Target, a lysozyme inhibitor LprI family protein from Psychrosphaera: MLNKKFLLVYLLLFVSEGLLANKIDAEYVDRFGVPEVNVCKTKFDDKVNYSACLDTVHTSKVRELEIWQKNIVFKLQEVAEINGRRDAITLFKSTSKEFEQFKNKNCKWQYLSMLPDASIAANMSKECHIYMTIQRTNELKQLSQFEFF

Starting antibody Fv (HC, heavy variable chain; LC, light variable chain; each numbered sequentially): VH: DVQLQESGPSLVKPSQTLSLTCSVTGDSIKNNAWSWIRKFPGNRLEYMGYVFDDGLPYYNPSLKSRISITRDTSKNQYYLDLNSVTTEDTATYYCANRSGKYWGQGTLVTVSA VL: DIVLTQSPATLSVTPGNSVSLSCRASQSVYRSLHWYQQKSHESPRLLIKYASYSLSGIPSRFRGRGRGTRFRLSINSVETEDFGMYFCQQRQGLLSTFGGGTKLEIK

Folding the sequences together gives this model.
Amino acid sequence: MLNKKFLLVYLLLFVSEGLLANKIDAEYVDRFGVPEVNVCKTKFDDKVNYSACLDTVHTSKVRELEIWQKNIVFKLQEVAEINGRRDAITLFKSTSKEFEQFKNKNCKWQYLSMLPDASIAANMSKECHIYMTIQRTNELKQLSQFEFF
Amino acid sequence: DVQLQESGPSLVKPSQTLSLTCSVTGDSIKNNAWSWIRKFPGNRLEYMGYVFDDGLPYYNPSLKSRISITRDTSKNQYYLDLNSVTTEDTATYYCANRSGKYWGQGTLVTVSA
Amino acid sequence: DIVLTQSPATLSVTPGNSVSLSCRASQSVYRSLHWYQQKSHESPRLLIKYASYSLSGIPSRFRGRGRGTRFRLSINSVETEDFGMYFCQQRQGLLSTFGGGTKLEIK
């Protein structure tokens, strides 16, 4: 028959080790130095809540990218009424699709390189998606500042 | 020939929601991006926001907490909802396509107690 | 926000004379500067897009020019139908903004 004191100490140790296993290493840093990702790291010290925070950041950045992609299409449509170059619209839309394909593969090989540590690999993949989405958005912002004809 | 027509109340009380409809005829609203623009007393124009040709909205950051722009493709209409209005929201409200080629006639909305 | 400053606020002209309206942007809008006319009790009418490109049906006496931060709308030989408000608009950013307008009135 187990001693109640022994069982209580065992349960407390078991719970304590489970909580530490869910903690993010205090020295862990986002490889890309993204400010919004750093906010997630300062708000949450557990892997589950950090990962959920990254999902929120990624969703926000994807929405931002979508707005800028559609804005470029709008500008190209207006310019096409002047120069007749509707092929520029088709090609730009193709680059948006190809960017998503490239982002998926580029973040996937990074995920695979971190296995078997699946929790680190998943977070690093999410950080990759966030970074690439931000970089593409910044590129589109920059391009939208130039004259299109 | 594309035509736009604003409709809705001309008088709204403070703290209420201002709701306007733009009815579009002559083309499908799926073929354009559509805007709401308002003109204050004193001739100042403010771009409130728009929806892209698939309904994704973009809002003026100064209005972001209060504004909603939506559409109903089956009715060929798009809508403005502006929450928590004050007397400072008194203006003539226009619907227009984003390129500015097509405009409604405008509707004066007064916000007063 | 990109601020557009129009001058003069009011421009009085005798029909037949030529005028020039100014629009200045707080930062470069490249050529994404557009001109509207609004007559009394009418909605705005787009005259010029992308600084210098007239819409179909706009009289040739209306000419736009400029790039970057400084833009002008010229009206050669003003006609009585031309009196009203004129607005510039930028569409360089996600949020479009308008100038304060120039009232063109009979002298």

The structures and binding outcomes described here are all computed predictions; none has been measured.

## Candidate 1: HC 52 and HC 54

The parent is the starting Fv. Two mutations in CDR-H2 are made together: HC phenylalanine 52 to valine and HC aspartate 54 to glutamate. In the parent, Phe52 lies against target Ile67 and Lys70, while Asp54 contacts Lys70 and forms a salt bridge with it.

The candidate is a far poorer predicted binder, and the parent stays. The model places neither new side chain reliably, so the contacts cannot explain the drop. Valine does offer less surface than phenylalanine, which may contribute, but the pair cannot be separated.

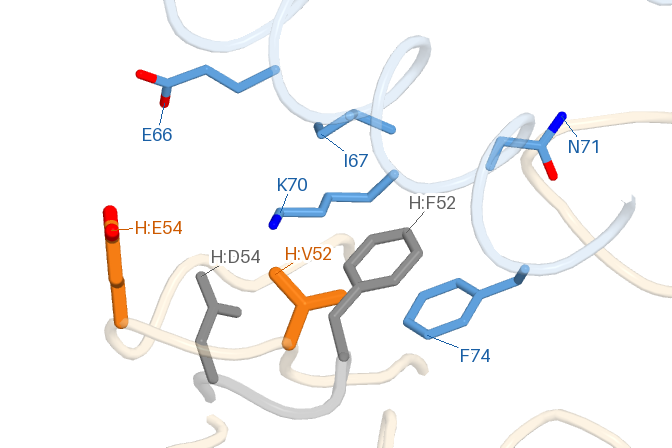
HC Phe52 to valine and HC Asp54 to glutamate, near target Glu66, Ile67, Lys70, Asn71 and Phe74; old side chains are gray, new ones orange and target residues blue. Only one of the repeated predictions is pictured each time, with dashes for its possible hydrogen bonds; the description keeps to bonds found in a majority of the models.

## Candidate 2: HC 98 and LC 94

HC arginine 98 to tyrosine (CDR-H3) is paired with LC leucine 94 to methionine (CDR-L3). Arg98 hydrogen-bonds to target Asn71 and contacts Phe74. Leu94 sits against Ile67, Trp68 and Asn71.

This candidate is predicted to bind worse than the parent, which is kept. Tyr98 still meets Phe74 but no longer bonds to Asn71, and Met94 keeps all of leucine's contacts. Elsewhere, HC Asp53 gains a salt bridge with target Lys70, while LC Arg31 loses its contact with Glu147. The missing Asn71 bond is a possible cause, though the pairing leaves this open.

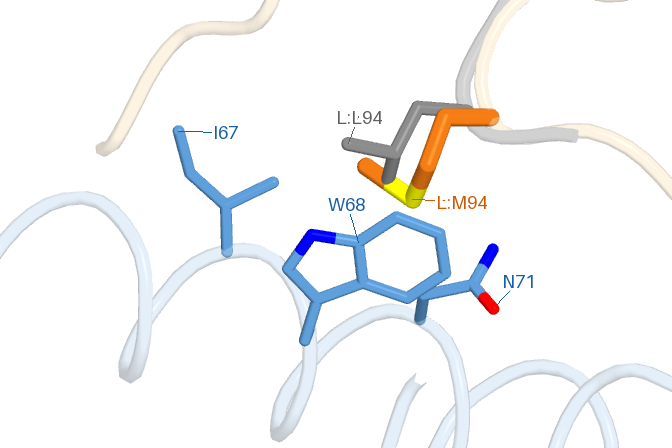
LC Leu94 to methionine, beside target Ile67, Trp68 and Asn71.

## Candidate 3: HC 56 and HC 57

Two neighbors in CDR-H2 both become glycine: HC leucine 56 to glycine and HC proline 57 to glycine. Leu56 covers parts of target Glu66, Ile67 and Lys70, and the backbone of Pro57 hydrogen-bonds to Arg63.

Predicted binding is about level with the parent, which remains in place. Both glycines make only marginal contact with Arg63. However, HC Asp53 now forms a salt bridge with Lys70, and HC Asp54 forms one with Arg63. These new charge pairs may offset the lost contacts.

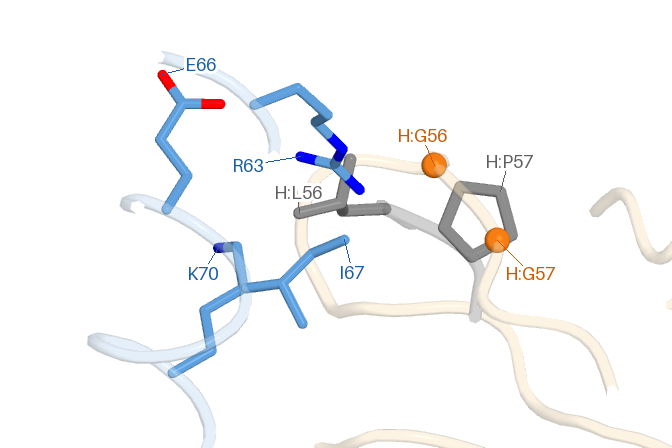
HC Leu56 and HC Pro57, both to glycine, near target Arg63, Glu66, Ile67 and Lys70.

## Candidate 4: HC 57 and LC 30

HC proline 57 to alanine is combined with LC tyrosine 30 to phenylalanine (CDR-L1). Pro57 offers its backbone hydrogen bond to target Arg63. Tyr30 rests on Gln145, Phe146 and Glu147.

No clear change in binding is predicted, and the parent is retained. Ala57 keeps the backbone bond, Phe30 keeps all three contacts, and HC Asp53 gains a salt bridge with Lys70. Phenylalanine is tyrosine without the hydroxyl, so that group probably matters little here.

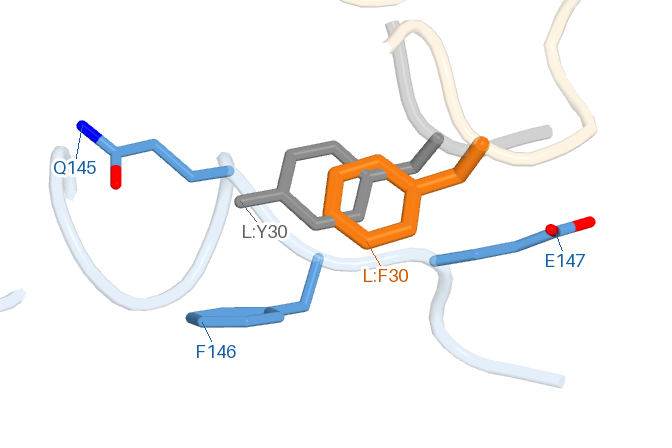
LC Tyr30 to phenylalanine, against target Gln145, Phe146 and Glu147.

## Candidate 5: HC 98 and LC 92

The mutations are HC arginine 98 to valine and LC glutamine 92 to asparagine, one in each chain's third CDR. Arg98 has its bond to target Asn71 and its contact with Phe74. Gln92 uses its backbone to bond to Lys75 and its side chain to bond to the backbone of Ser144, and it also touches Gln145.

The pair is expected to hurt binding, so the parent does not change. Val98 reaches Phe74 but not Asn71, and Asn92 is left with only faint contact with Lys75, Ser144 and Gln145. Asparagine is shorter than glutamine, which may explain the weakened contacts at position 92.

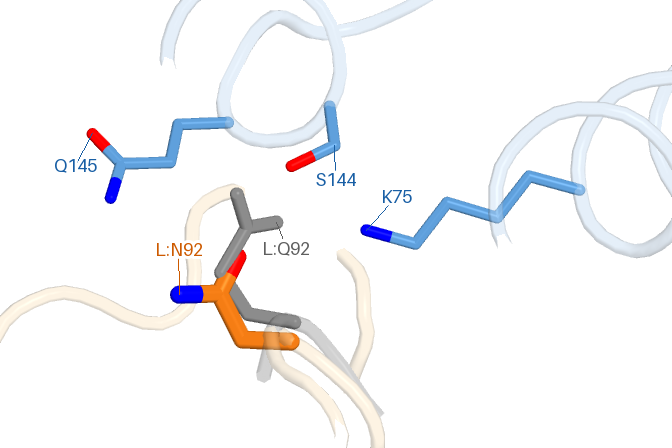
LC Gln92 to asparagine, near target Lys75, Ser144 and Gln145.

## Candidate 6: LC 50 and LC 94

LC tyrosine 50 to tryptophan (CDR-L2) accompanies LC leucine 94 to isoleucine. Tyr50 hydrogen-bonds to target Glu78 and lies against both Glu78 and Phe149. Leu94 contacts Ile67, Trp68 and Asn71.

Against the parent, which is kept, this is a poorer predicted binder. Ile94 holds leucine's three contacts, but Trp50 only grazes Glu78 and leaves Phe149. Tryptophan is bulkier than tyrosine and may fit this spot less well, although a share of the loss could come from position 94.

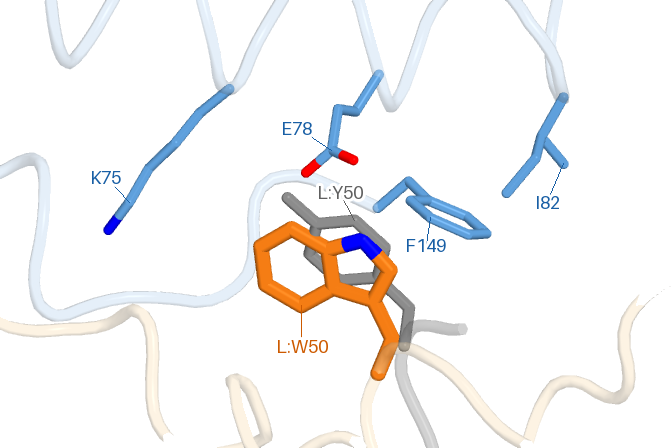
LC Tyr50 to tryptophan, near target Lys75, Glu78, Ile82 and Phe149.

## Candidate 7: HC 98 and LC 30

HC arginine 98 to histidine is tested with LC tyrosine 30 to phenylalanine. Arg98 again starts with its Asn71 bond and Phe74 contact, and Tyr30 with Gln145, Phe146 and Glu147 of the target.

The candidate is predicted to bind worse, and the parent stands. His98 retains Phe74 and loses Asn71; Phe30 keeps its predecessor's contacts, and HC Asp53 gains a salt bridge with Lys70. Since Phe30 came without a predicted penalty alongside HC Ala57, histidine is the likelier source of the loss, though this is not isolated.

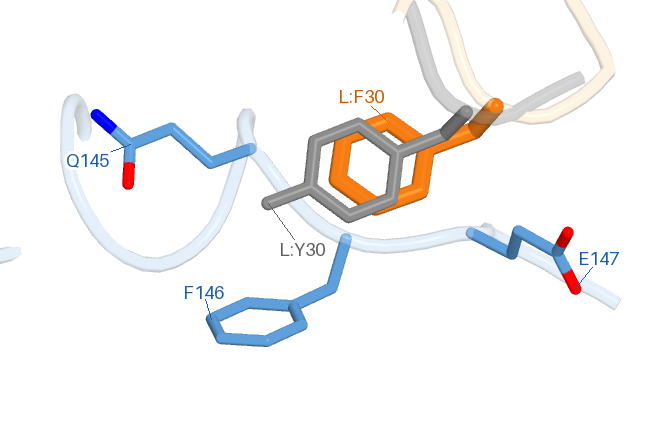
LC Tyr30 to phenylalanine, beside target Gln145, Phe146 and Glu147.

## Candidate 8: LC 30 and LC 92

LC tyrosine 30 to glycine removes a side chain that touches target Gln145, Phe146 and Glu147. LC glutamine 92 to leucine replaces a residue with a backbone bond to Lys75, a side-chain bond to the backbone of Ser144, and contact with Gln145.

This candidate is a better predicted binder and becomes the parent, carrying both mutations forward. Gly30 has only slight contact with Glu147. Leu92 keeps the backbone bond to Lys75 and the Gln145 contact but gives up the bond to Ser144. The listed contacts are fewer, so they do not account for the gain, nor do they show which mutation supplies it.

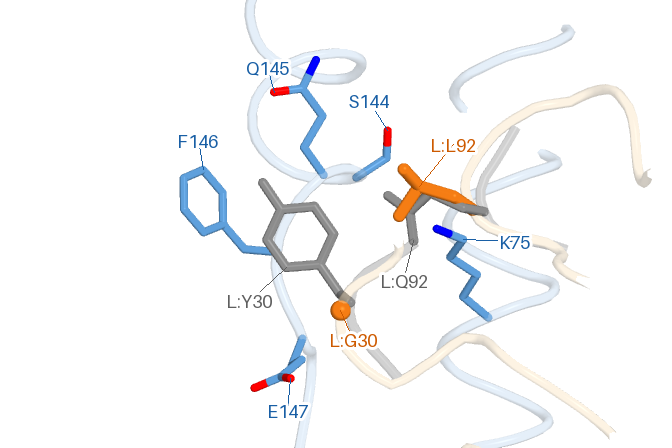
LC Tyr30 to glycine and LC Gln92 to leucine, near target Lys75, Ser144, Gln145, Phe146 and Glu147.

## Candidate 9: LC 30 and LC 53

From the new parent, LC glycine 30 to isoleucine is made with LC tyrosine 53 to serine (CDR-L2). Gly30 barely meets target Glu147, while Tyr53 lies on Ile82.

The combination is expected to hurt, and the parent is unchanged. Ile30 gains contact with Gln145 and Glu147, but Ser53 has no lasting contact with the target. Serine is small and polar, so the loss of tyrosine's ring from Ile82 may outweigh what isoleucine adds.

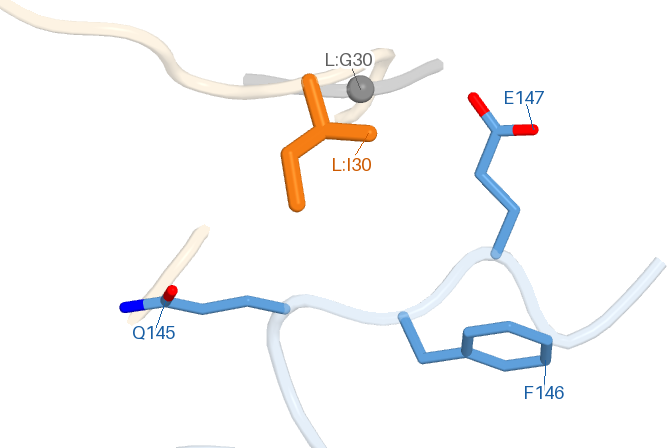
LC Gly30 to isoleucine, near target Gln145, Phe146 and Glu147.

## Candidate 10: HC 98 and LC 96

HC arginine 98 to methionine meets LC serine 96 to phenylalanine (CDR-L3). Arg98 bonds to target Asn71 and touches Phe74; Ser96 has no steady target contact.

Predicted binding improves on the parent, and this candidate takes its place with both mutations. Met98 and Phe96 both contact Phe74. HC Asp53 gains a salt bridge with Lys70, LC Lys49 gains one with Glu78, and LC Tyr50 reaches Val79. The Asn71 bond is lost here too, so its absence alone does not rule out a gain. Two nonpolar side chains against an aromatic one may be what helps, but their shares are unknown.

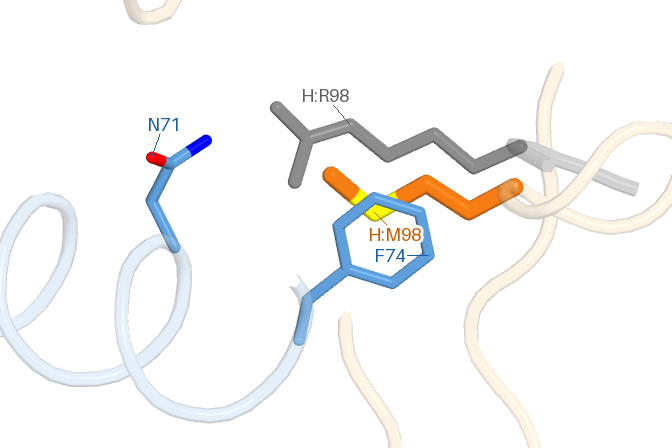
HC Arg98 to methionine, beside target Asn71 and Phe74.

## Candidate 11: HC 54 and HC 56

HC aspartate 54 to asparagine and HC leucine 56 to valine return to CDR-H2. In the current parent, Asp54 has a salt bridge with target Lys70, and Leu56 touches Arg63, Glu66 and Ile67.

The model sees no clear difference, so the parent is kept. Asn54 hydrogen-bonds to Glu66 and still contacts Lys70, whereas the smaller Val56 retains only Arg63. The new polar bond may compensate for the lost charge pair.

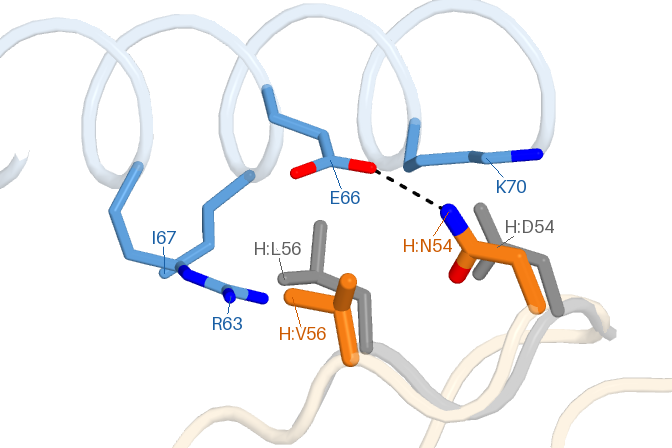
HC Asp54 to asparagine and HC Leu56 to valine, near target Arg63, Glu66, Ile67 and Lys70.

## Candidate 12: HC 56 and LC 50

HC leucine 56 to phenylalanine is joined by LC tyrosine 50 to arginine. Leu56 contacts target Arg63, Glu66 and Ile67, and Tyr50 spans Glu78, Val79, Ile82 and Phe149.

This is a poorer predicted binder than the parent, which stays. Phe56 contacts Glu66, Ile67 and Lys70. Arg50 keeps Val79, Ile82 and Phe149, and its side chain bonds to the backbone of Glu147 and Phe149. Three salt bridges vanish: HC Asp53 with Lys70, LC Arg31 with Glu147, and LC Lys49 with Glu78. Added positive charge next to Lys49 may disturb the light-chain pairs.

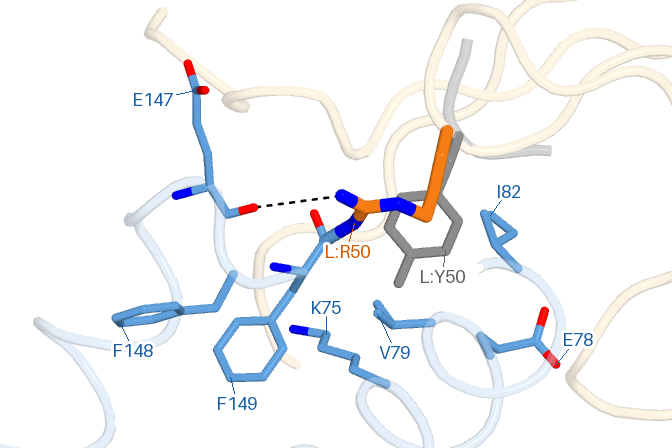
LC Tyr50 to arginine, near target Lys75, Glu78, Val79, Ile82, Glu147, Phe148 and Phe149.

## Candidate 13: HC 99 and LC 92

HC serine 99 to proline (CDR-H3) is combined with LC leucine 92 to glutamine, the starting residue. Ser99 touches target Phe74. Leu92 has its backbone bond to Lys75 and contact with Gln145.

The pair is predicted to bind worse, leaving the parent in place. Pro99 contacts Phe74 and Glu78, and the side chain of Gln92 regains its bond to the backbone of Ser144. Yet LC Lys49 loses its salt bridge with Glu78, a plausible cost that neither new contact seems to repay.

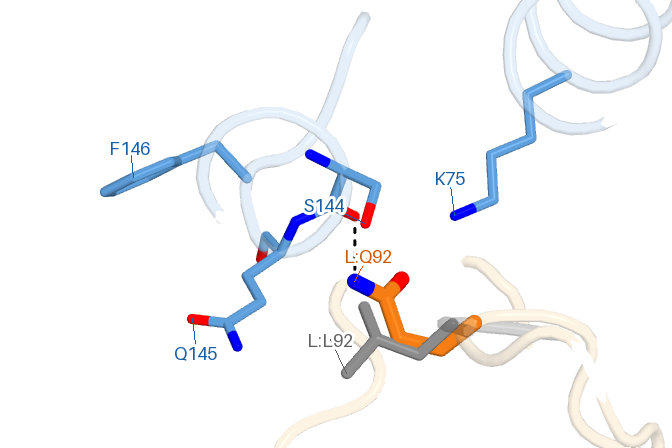
LC Leu92 to glutamine, near target Lys75, Ser144, Gln145 and Phe146.

## Candidate 14: LC 32 and LC 53

LC serine 32 to aspartate (CDR-L1) and LC tyrosine 53 to histidine are introduced together. Ser32 has no steady target contact, while Tyr53 lies on target Ile82 and Phe149.

Binding is predicted to be much the same, and the parent holds. Asp32 forms a salt bridge with Lys75, as opposite charges allow, but His53 keeps only Ile82. Heavy-chain contacts from Phe52 to Asn71, Tyr58 to Ile67 and Ser99 to Phe74 also disappear, which may cancel the benefit.

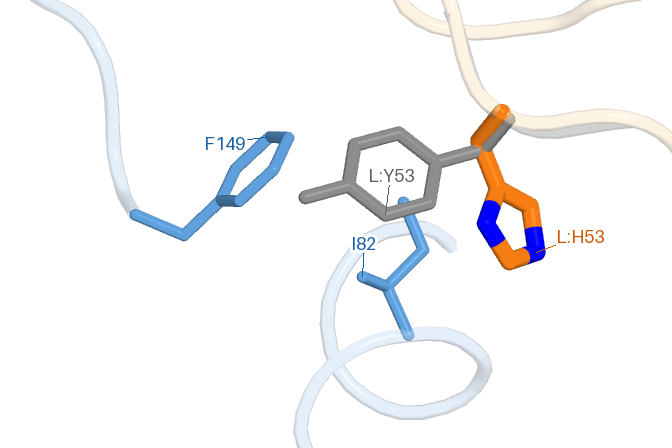
LC Tyr53 to histidine, beside target Ile82 and Phe149.

## Candidate 15: HC 56 and LC 93

HC leucine 56 to arginine is paired with LC glycine 93 to glutamate (CDR-L3). Leu56 contacts target Arg63, Glu66 and Ile67; the backbone of Gly93 hydrogen-bonds to Lys75.

The candidate is a far poorer predicted binder, and the parent remains. Neither new residue settles into a dependable modelled position, so no contacts can be compared. Arginine does bring positive charge toward target Arg63, which may repel it, but the effect of glutamate cannot be separated.

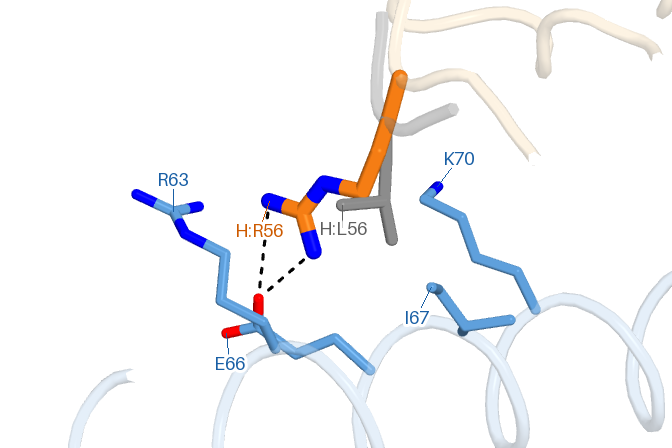
HC Leu56 to arginine, near target Arg63, Glu66, Ile67 and Lys70.

## Candidate 16: HC 54 and LC 53

HC aspartate 54 to glycine is made with LC tyrosine 53 to phenylalanine. Asp54 supplies a salt bridge to target Lys70, and Tyr53 covers Ile82 and Phe149.

Predicted binding barely differs, so the parent is not replaced. Gly54 has no steady contact, but the backbone of HC Asp53 now bonds to Lys70 and HC Leu56 touches it as well. Phe53 keeps both of tyrosine's contacts, suggesting that the ring matters more than the hydroxyl.

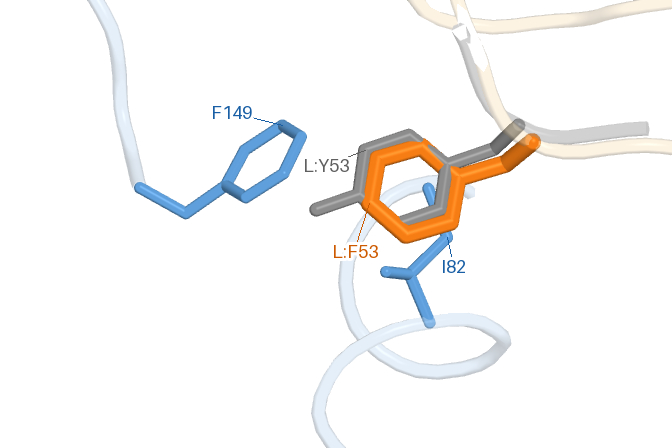
LC Tyr53 to phenylalanine, beside target Ile82 and Phe149.

## The best design

The best design is candidate 10, with HC Met98 and LC Gly30, Leu92 and Phe96. It is a far better predicted binder than the starting Fv.

Final Fv: VH: DVQLQESGPSLVKPSQTLSLTCSVTGDSIKNNAWSWIRKFPGNRLEYMGYVFDDGLPYYNPSLKSRISITRDTSKNQYYLDLNSVTTEDTATYYCANMSGKYWGQGTLVTVSA VL: DIVLTQSPATLSVTPGNSVSLSCRASQSVGRSLHWYQQKSHESPRLLIKYASYSLSGIPSRFRGRGRGTRFRLSINSVETEDFGMYFCQQRLGLLFTFGGGTKLEIK

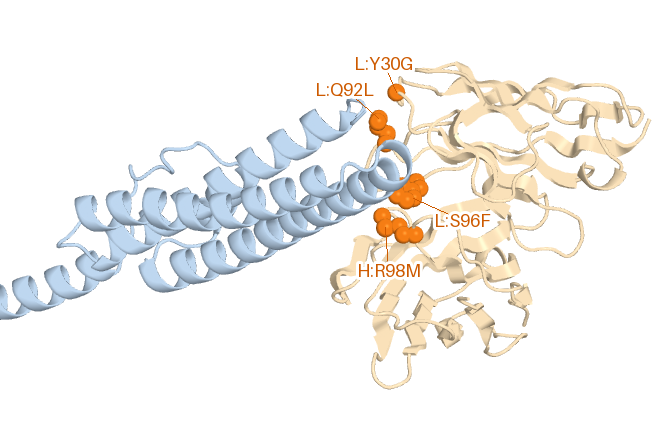
The whole final complex, with the target pale blue, the binder pale orange, and orange spheres on the side chains that differ from the start: HC Met98 and LC Gly30, Leu92 and Phe96.

## What this target wants from a binder

The predictions favor nonpolar side chains around target Phe74. HC Met98 with LC Phe96 is the favored pair, while tyrosine, valine and histidine at HC 98 all appear in poorer candidates, each with a partner mutation. At LC 92, leucine is favored; asparagine and a return to glutamine both accompany losses.

Along target Ile82 and Phe149, LC 50 is best left as tyrosine, since tryptophan and arginine both come with poorer predictions. LC 53 seems to need a ring: phenylalanine and histidine are tolerated, while serine appears in a loss. LC 30 needs little side chain, and glycine serves well there.

Acidic residues in CDR-H2 suit target Lys70, but HC 54 tolerates asparagine or glycine, perhaps because HC Asp53 can also engage that lysine. HC 56 accepts glycine or valine; arginine there is best avoided, with some doubt because LC Glu93 came with it. HC Phe52 is also worth keeping, although its only replacement was tested alongside a change at HC 54. LC Lys49 and Arg91 were never varied, but their salt bridges with target Glu78 are a sensible feature to preserve.